Nanobody substitutions against the molybdopterin synthase sulfur carrier subunit

The nanobody covers a patch of β-sheet and an adjoining loop on the bacterial molybdopterin synthase sulfur carrier subunit, where exposed hydrophobic side chains lie among charged ones. All structures and changes in binding described here come from computation, not experiment.

Target sequence: MITVHIKLFALGRELIGTGELDWNCPEGTTVETLLKQLKNEYPRFAELTSFLTAVNMEYVEPNTALKDGDEVAIIPPVSGG

Starting nanobody: EVQLQASGGGFVQPGGSLRLSCAASGSTDGLLGMGWFRQAPGKEREFVSAISLFGPGRSYYADSVKGRFTISRDNSKNTVYLQMNSLRAEDTATYYCAPTVGRRGEPLGDYWGQGTQVTVSS

Folding the sequences together gives this model.
Amino acid sequence: MITVHIKLFALGRELIGTGELDWNCPEGTTVETLLKQLKNEYPRFAELTSFLTAVNMEYVEPNTALKDGDEVAIIPPVSGG
Amino acid sequence: EVQLQASGGGFVQPGGSLRLSCAASGSTDGLLGMGWFRQAPGKEREFVSAISLFGPGRSYYADSVKGRFTISRDNSKNTVYLQMNSLRAEDTATYYCAPTVGRRGEPLGDYWGQGTQVTVSS
């Protein structure tokens, strides 16, 4: 099992109810698997239809494997106010 | 909207130390990280160091500065610091701080502002 640190902004933060959370998942979990796990735990997260994902401050593709201690950010489109 | 101001540059001999500060005016809640970048005359701007603003707050360094530079943040002051030790002539550059999501210095608008000059010379 690995633990990753998830940061959420704007709508994503509202849909999950927090701006940060720690997530335990199996070794070898990919970004896309992580996102599916989030949707299963927080069904309203599926309402966030457009976003980018960064791992350790680099934008990544969904098939990117996660490692223990990774910092994962889910970044929706910028909107004012 | 956040504004970032870099400061703390100066003239120093090789082997010396300087501490740079990057103060944010405004909330950093919308930022993923803050980073330091540098540009010497005639060269492209390059990544130096970054610190994440969430989780354990991981720090990242370019290979050329690992072991010599330390990035830190004081969340209560919305300020990021870059402690530069064992300075070398090749560290001479204008240093900028910016919000960052990437180690390659991807700009998030025109947050570069005025930099702070670091000159390492005998």

Numbering is sequential along each chain, not by an antibody scheme. Initially, the binder's CDR1 lies by target Phe9, CDR2 covers the sheet around Glu71, and CDR3 follows the loop from Met57 to Tyr59. Each round modifies the parent sequence, the best design so far, and only improvements are carried forward.

Round 1. Gly30His/Phe54Glu lowers predicted affinity. In the parent sequence, CDR1 Gly30 only grazes target Phe9, whereas CDR2 Phe54 rests against Ile6, Lys7, Glu20, Glu71 and Val72. The variant cannot be placed reliably, but replacing that ring with a carboxylate near two target glutamates probably trades packing for repulsion.

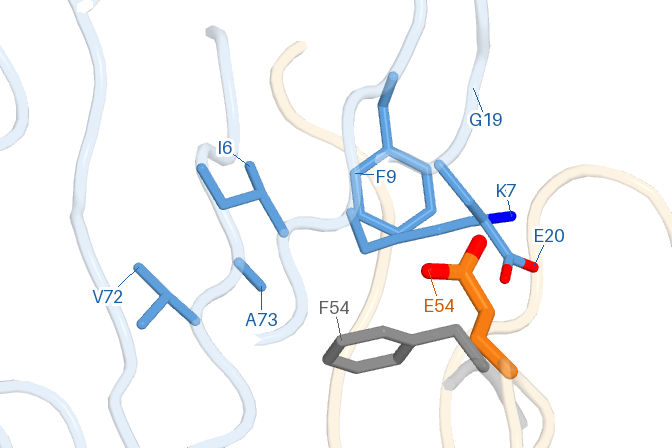
Phe54Glu laid onto the parent's pose, with the old side chain gray, the new one orange, and target residues including Ile6, Lys7 and Glu20 blue. In every panel, a dashed line is a polar contact in that particular model; the text counts only contacts that most of the models share.

Round 2. Phe54His/Arg103His is predicted to bind more weakly. Histidine is smaller and more polar than Phe54 and, being mostly uncharged, is a poor replacement in the salt bridge from CDR3 Arg103 to target Glu58. With the new pose uncertain, either change could be responsible.

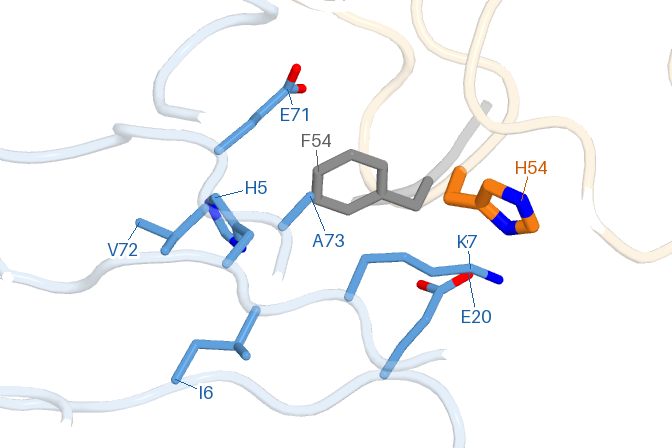
Phe54His overlaid on the parent's pose, near target Lys7, Glu20 and Glu71.

Round 3. Gly55Ile/Val101Ile is predicted to be neutral and is not kept. In CDR2, Ile55 exchanges a backbone hydrogen bond to target Glu20 for packing against His5 and Glu71, which binder Pro56 stops touching. In CDR3, Ile101 keeps target Tyr59 and reaches Ile75 but loses a backbone bond with Glu58. Gains and losses appear to cancel.

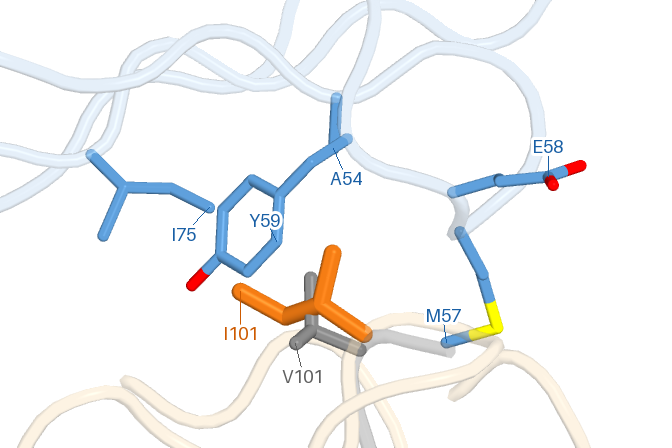
Val101Ile beside target Glu58, Tyr59 and Ile75.

Round 4. With Leu31Phe/Arg58Lys, predicted affinity is higher, and this becomes the parent sequence. Local contacts do not explain why: CDR1 Phe31 stays peripheral, and CDR2 Lys58 meets target Asn56 and Glu71 as arginine did. The benefit may lie in new hydrogen bonds elsewhere, from binder Asp29, Tyr60 and Arg103 to target Lys7, Asn56 and Met57 respectively, although binder Thr100 and Gly102 loosen their contact with Met57.

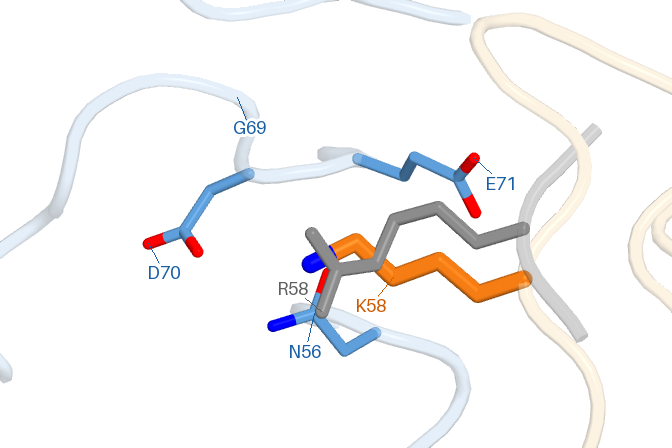
Arg58Lys beside target Asn56, Asp70 and Glu71.

Round 5. Leu32Trp/Phe54Arg is predicted to be strongly deleterious. CDR1 Leu32 normally nestles against target Phe9, Met57 and Ala73, where tryptophan may be too large, while Arg54 would bring positive charge close to target Lys7. Neither idea can be checked, as the modelled complex is unreliable.

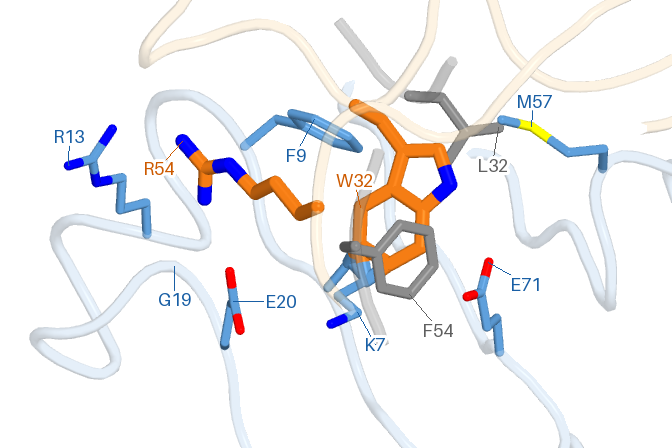
Leu32Trp/Phe54Arg with target Lys7, Phe9, Glu20 and Met57.

Round 6. Asp29Lys/Gly55His gives much lower predicted affinity. The parent's CDR1 Asp29 makes a backbone hydrogen bond to target Lys7 and a salt bridge with Arg13. No dependable pose emerges, but the charge reversal plausibly repels Arg13. His55 may also contribute, though isoleucine was accommodated there in round 3.

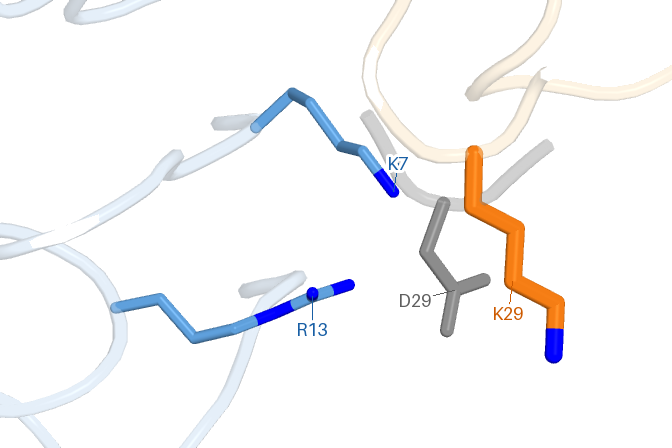
Asp29Lys with target Lys7 and Arg13.

Round 7. Ile51Ala/Ser52Lys is predicted to bind far more weakly. In CDR2, Ser52 hydrogen bonds to target Glu71, while Ile51 has little contact with the target. The variant's placement is unresolved; lysine may be too long here despite its complementary charge, and alanine may deprive the loop of internal support.

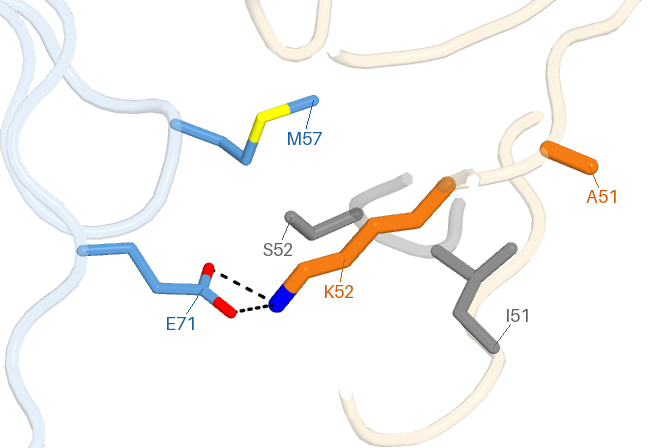
Ile51Ala/Ser52Lys near target Met57 and Glu71.

Round 8. For Phe31Trp/Ser52Asn, predicted affinity is lower. Binder Phe31 only brushes target Lys7 and Phe9, so the more obvious interaction at risk is the Ser52 bond to target Glu71. Asparagine can also donate a hydrogen bond, but perhaps with unsuitable reach. Its actual contacts remain uncertain.

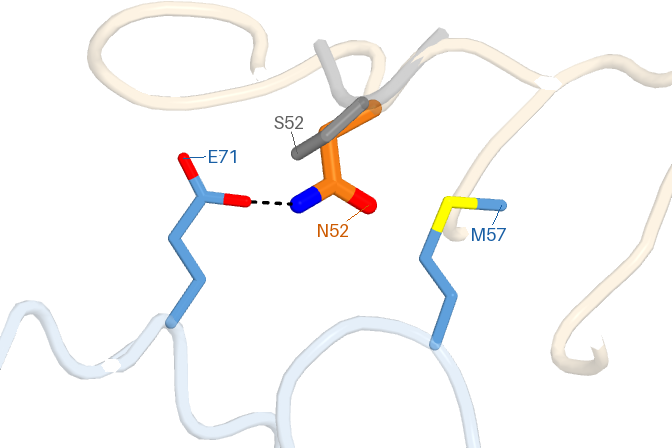
Ser52Asn near target Met57 and Glu71.

Round 9. Leu32Trp/Pro56Ser is predicted to be damaging. CDR2 Pro56 lies against target His5 and Glu71, and serine would offer less nonpolar surface and more flexibility. Trp32 again appears in a variant with no trustworthy pose, which suggests crowding near target Phe9 without isolating it as the cause.

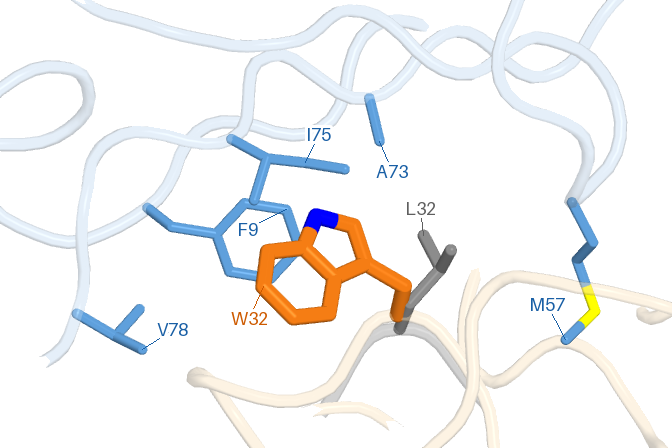
Leu32Trp among target Phe9, Met57, Ala73 and Ile75.

Round 10. Ser52Gly/Arg103Lys sharply reduces predicted affinity. Glycine removes the hydroxyl that bonds to target Glu71. Lysine preserves the charge of Arg103 but may not reproduce its fit against target Met57 and Glu58. Both readings rest on the parent's contacts, since the variant's are undetermined.

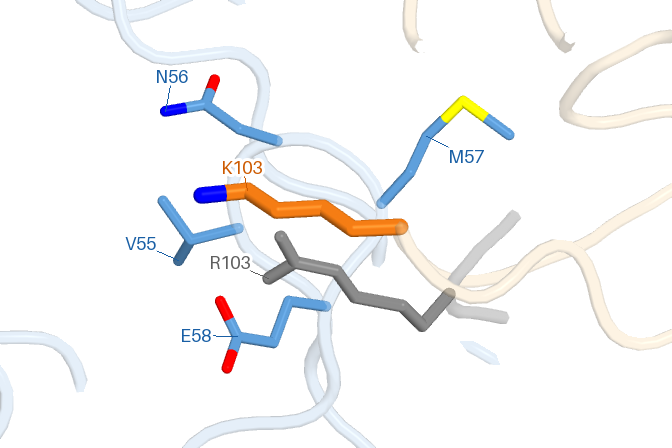
Arg103Lys superimposed on the parent's pose, by target Asn56, Met57 and Glu58.

Round 11. Gly30Arg/Pro56Phe is predicted to be deleterious. Arg30 would add positive charge near target Arg13, and Phe56 would put a bulky ring where compact proline meets target His5 and Glu71. The binding geometry is too doubtful to favor either explanation.

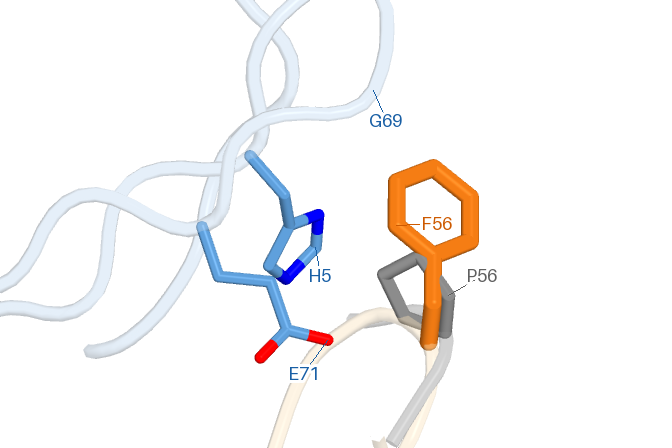
Pro56Phe beside target His5, Gly69 and Glu71.

Round 12. Phe31Met/Pro56His is predicted to bind much more weakly. Binder position 31 has little direct contact to lose, so suspicion falls on removing proline, whose ring may shape the CDR2 turn beside target His5. Without a settled pose, this remains an inference.

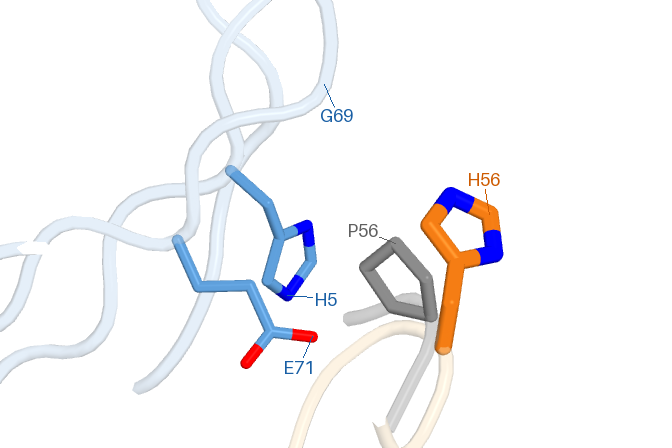
Pro56His with target His5, Gly69 and Glu71.

Round 13. Pro56Ala/Gly57Ala is predicted to be severely damaging. The backbone of binder Gly57 hydrogen bonds to target Glu71, next to the Pro56 contact. Proline restricts the backbone and glycine permits unusual angles, so two alanines may disfavor this turn, though no reliable structure confirms it.

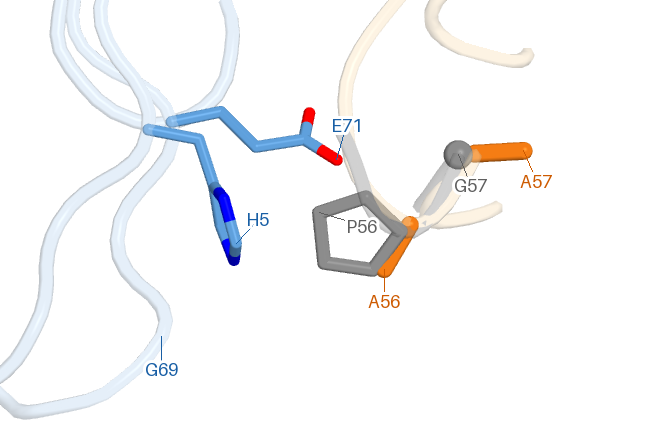
Pro56Ala/Gly57Ala near target His5 and Glu71.

Round 14. With Phe54His/Lys58Gln, predicted affinity is far lower. Histidine again replaces the central phenyl ring, and glutamine removes a positive charge beside target Glu71. The drop exceeds that in round 2, but the partner substitution and parent sequence differ and the pose is uncertain, so Gln58 cannot be singled out.

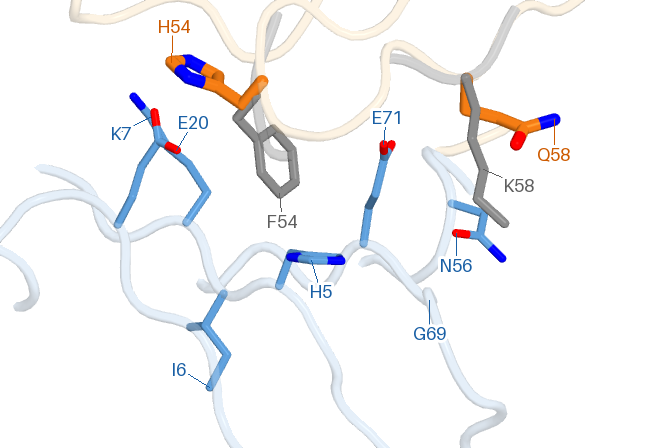
Phe54His/Lys58Gln laid onto the parent's pose, with target Lys7, Glu20, Asn56 and Glu71.

Round 15. Gly30Asn/Thr100Val is predicted to be advantageous and becomes the parent sequence. Where glycine merely skimmed target Phe9, Asn30 hydrogen bonds to Arg13, as does the backbone of binder Asp29. A neutral amide may suit that arginine better than the histidine or arginine tried earlier. In CDR3, Val100 replaces a hydroxyl with a methyl and settles against target Met57, which threonine scarcely reached. Either substitution could supply the gain.

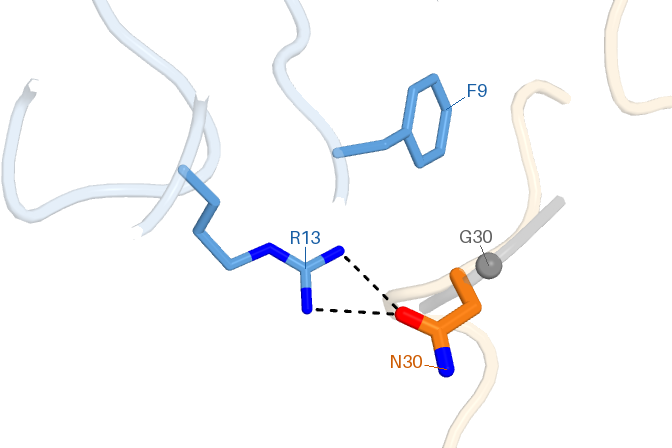
Gly30Asn with target Phe9 and Arg13.

Round 16. Gly102Asp/Arg104Tyr is predicted to bind much more tightly, and both CDR3 substitutions are kept. Asp102, like glycine, makes only glancing contact. Arg104 had a salt bridge with target Glu58 and hydrogen bonds to the Asn56 and Met57 backbone; Tyr104 instead lies against Glu58 and hydrogen bonds to it. Elsewhere, binder Ser52 gains packing with target Met57, and Phe54 with Val72 and Ala73, while binder Leu32 and Tyr60 lose some. The nanobody may seat better overall, but these contacts do not readily explain so large a gain.

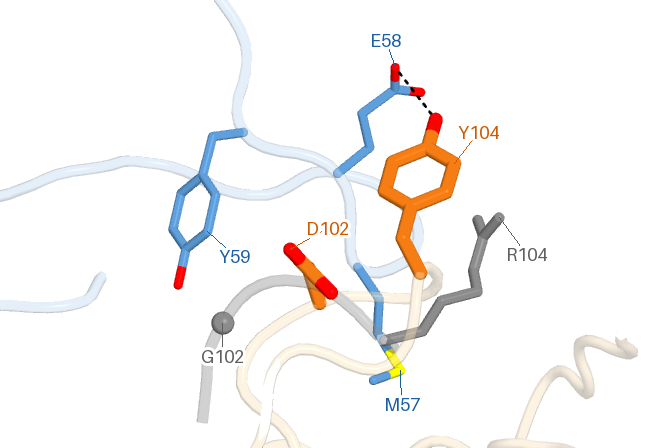
Gly102Asp/Arg104Tyr by target Met57, Glu58 and Tyr59, with the old binder laid onto the new pose.

Round 17. Ser52Leu/Phe54Leu makes predicted affinity much lower. Leu52 has no hydroxyl to offer target Glu71, and Leu54 probably cannot match the flat ring that spans target His5 to Lys7, Glu20, and Glu71 to Ala73. The variant's own contacts cannot be assigned with confidence.

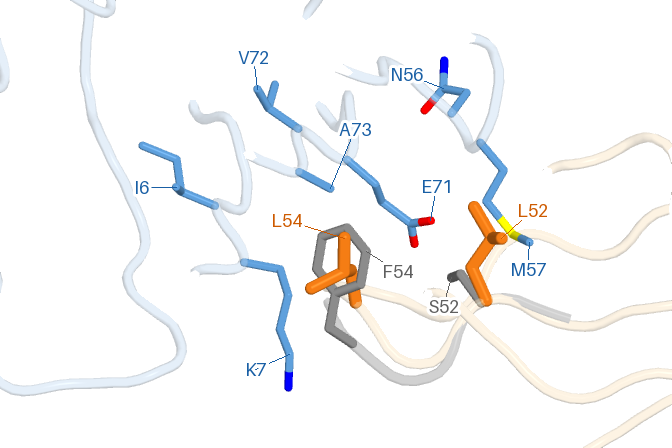
Ser52Leu/Phe54Leu overlaid on the parent's pose, near target Lys7, Met57, Glu71 and Ala73.

The best design comes from round 16 and carries Gly30Asn/Leu31Phe/Arg58Lys/Thr100Val/Gly102Asp/Arg104Tyr. Its interface is modelled with confidence, and its predicted affinity is far higher than that of the starting nanobody.

Final nanobody: EVQLQASGGGFVQPGGSLRLSCAASGSTDNFLGMGWFRQAPGKEREFVSAISLFGPGKSYYADSVKGRFTISRDNSKNTVYLQMNSLRAEDTATYYCAPVVDRYGEPLGDYWGQGTQVTVSS

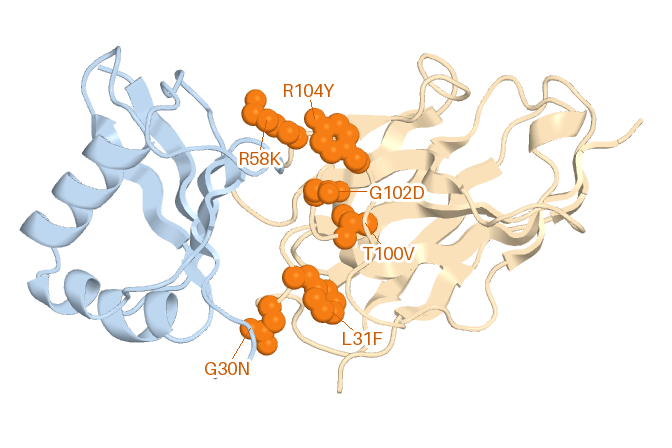
The final complex, with the target pale blue, the binder pale orange, and side chains that differ from the start as orange spheres.

The predictions favor a binder whose CDR2 fits closely around target Glu71: phenylalanine at 54 against the sheet, a small hydroxyl at 52, a Pro56–Gly57 turn, and a long basic side chain at 58. In CDR1, they favor a medium-sized hydrophobic residue at 32 against target Phe9 and Met57, with Asp29 and Asn30 offering hydrogen bonds to Arg13. Along the target loop, framework Tyr60 meets Asn56 and Met57, while CDR3 Arg103 and Tyr104 give Glu58 a salt bridge and an aromatic hydrogen bond donor.

The changes to avoid are polar, charged or aliphatic replacements for binder Phe54, resizing Ser52, altering the Pro56–Gly57 turn, tryptophan at 32, positive charge at 29 or 30, and replacing Arg103. Because every substitution comes in a pair, these single-position preferences are inferred. Overall, the predicted gains come from preserving the CDR2 core and adjusting the residues around it.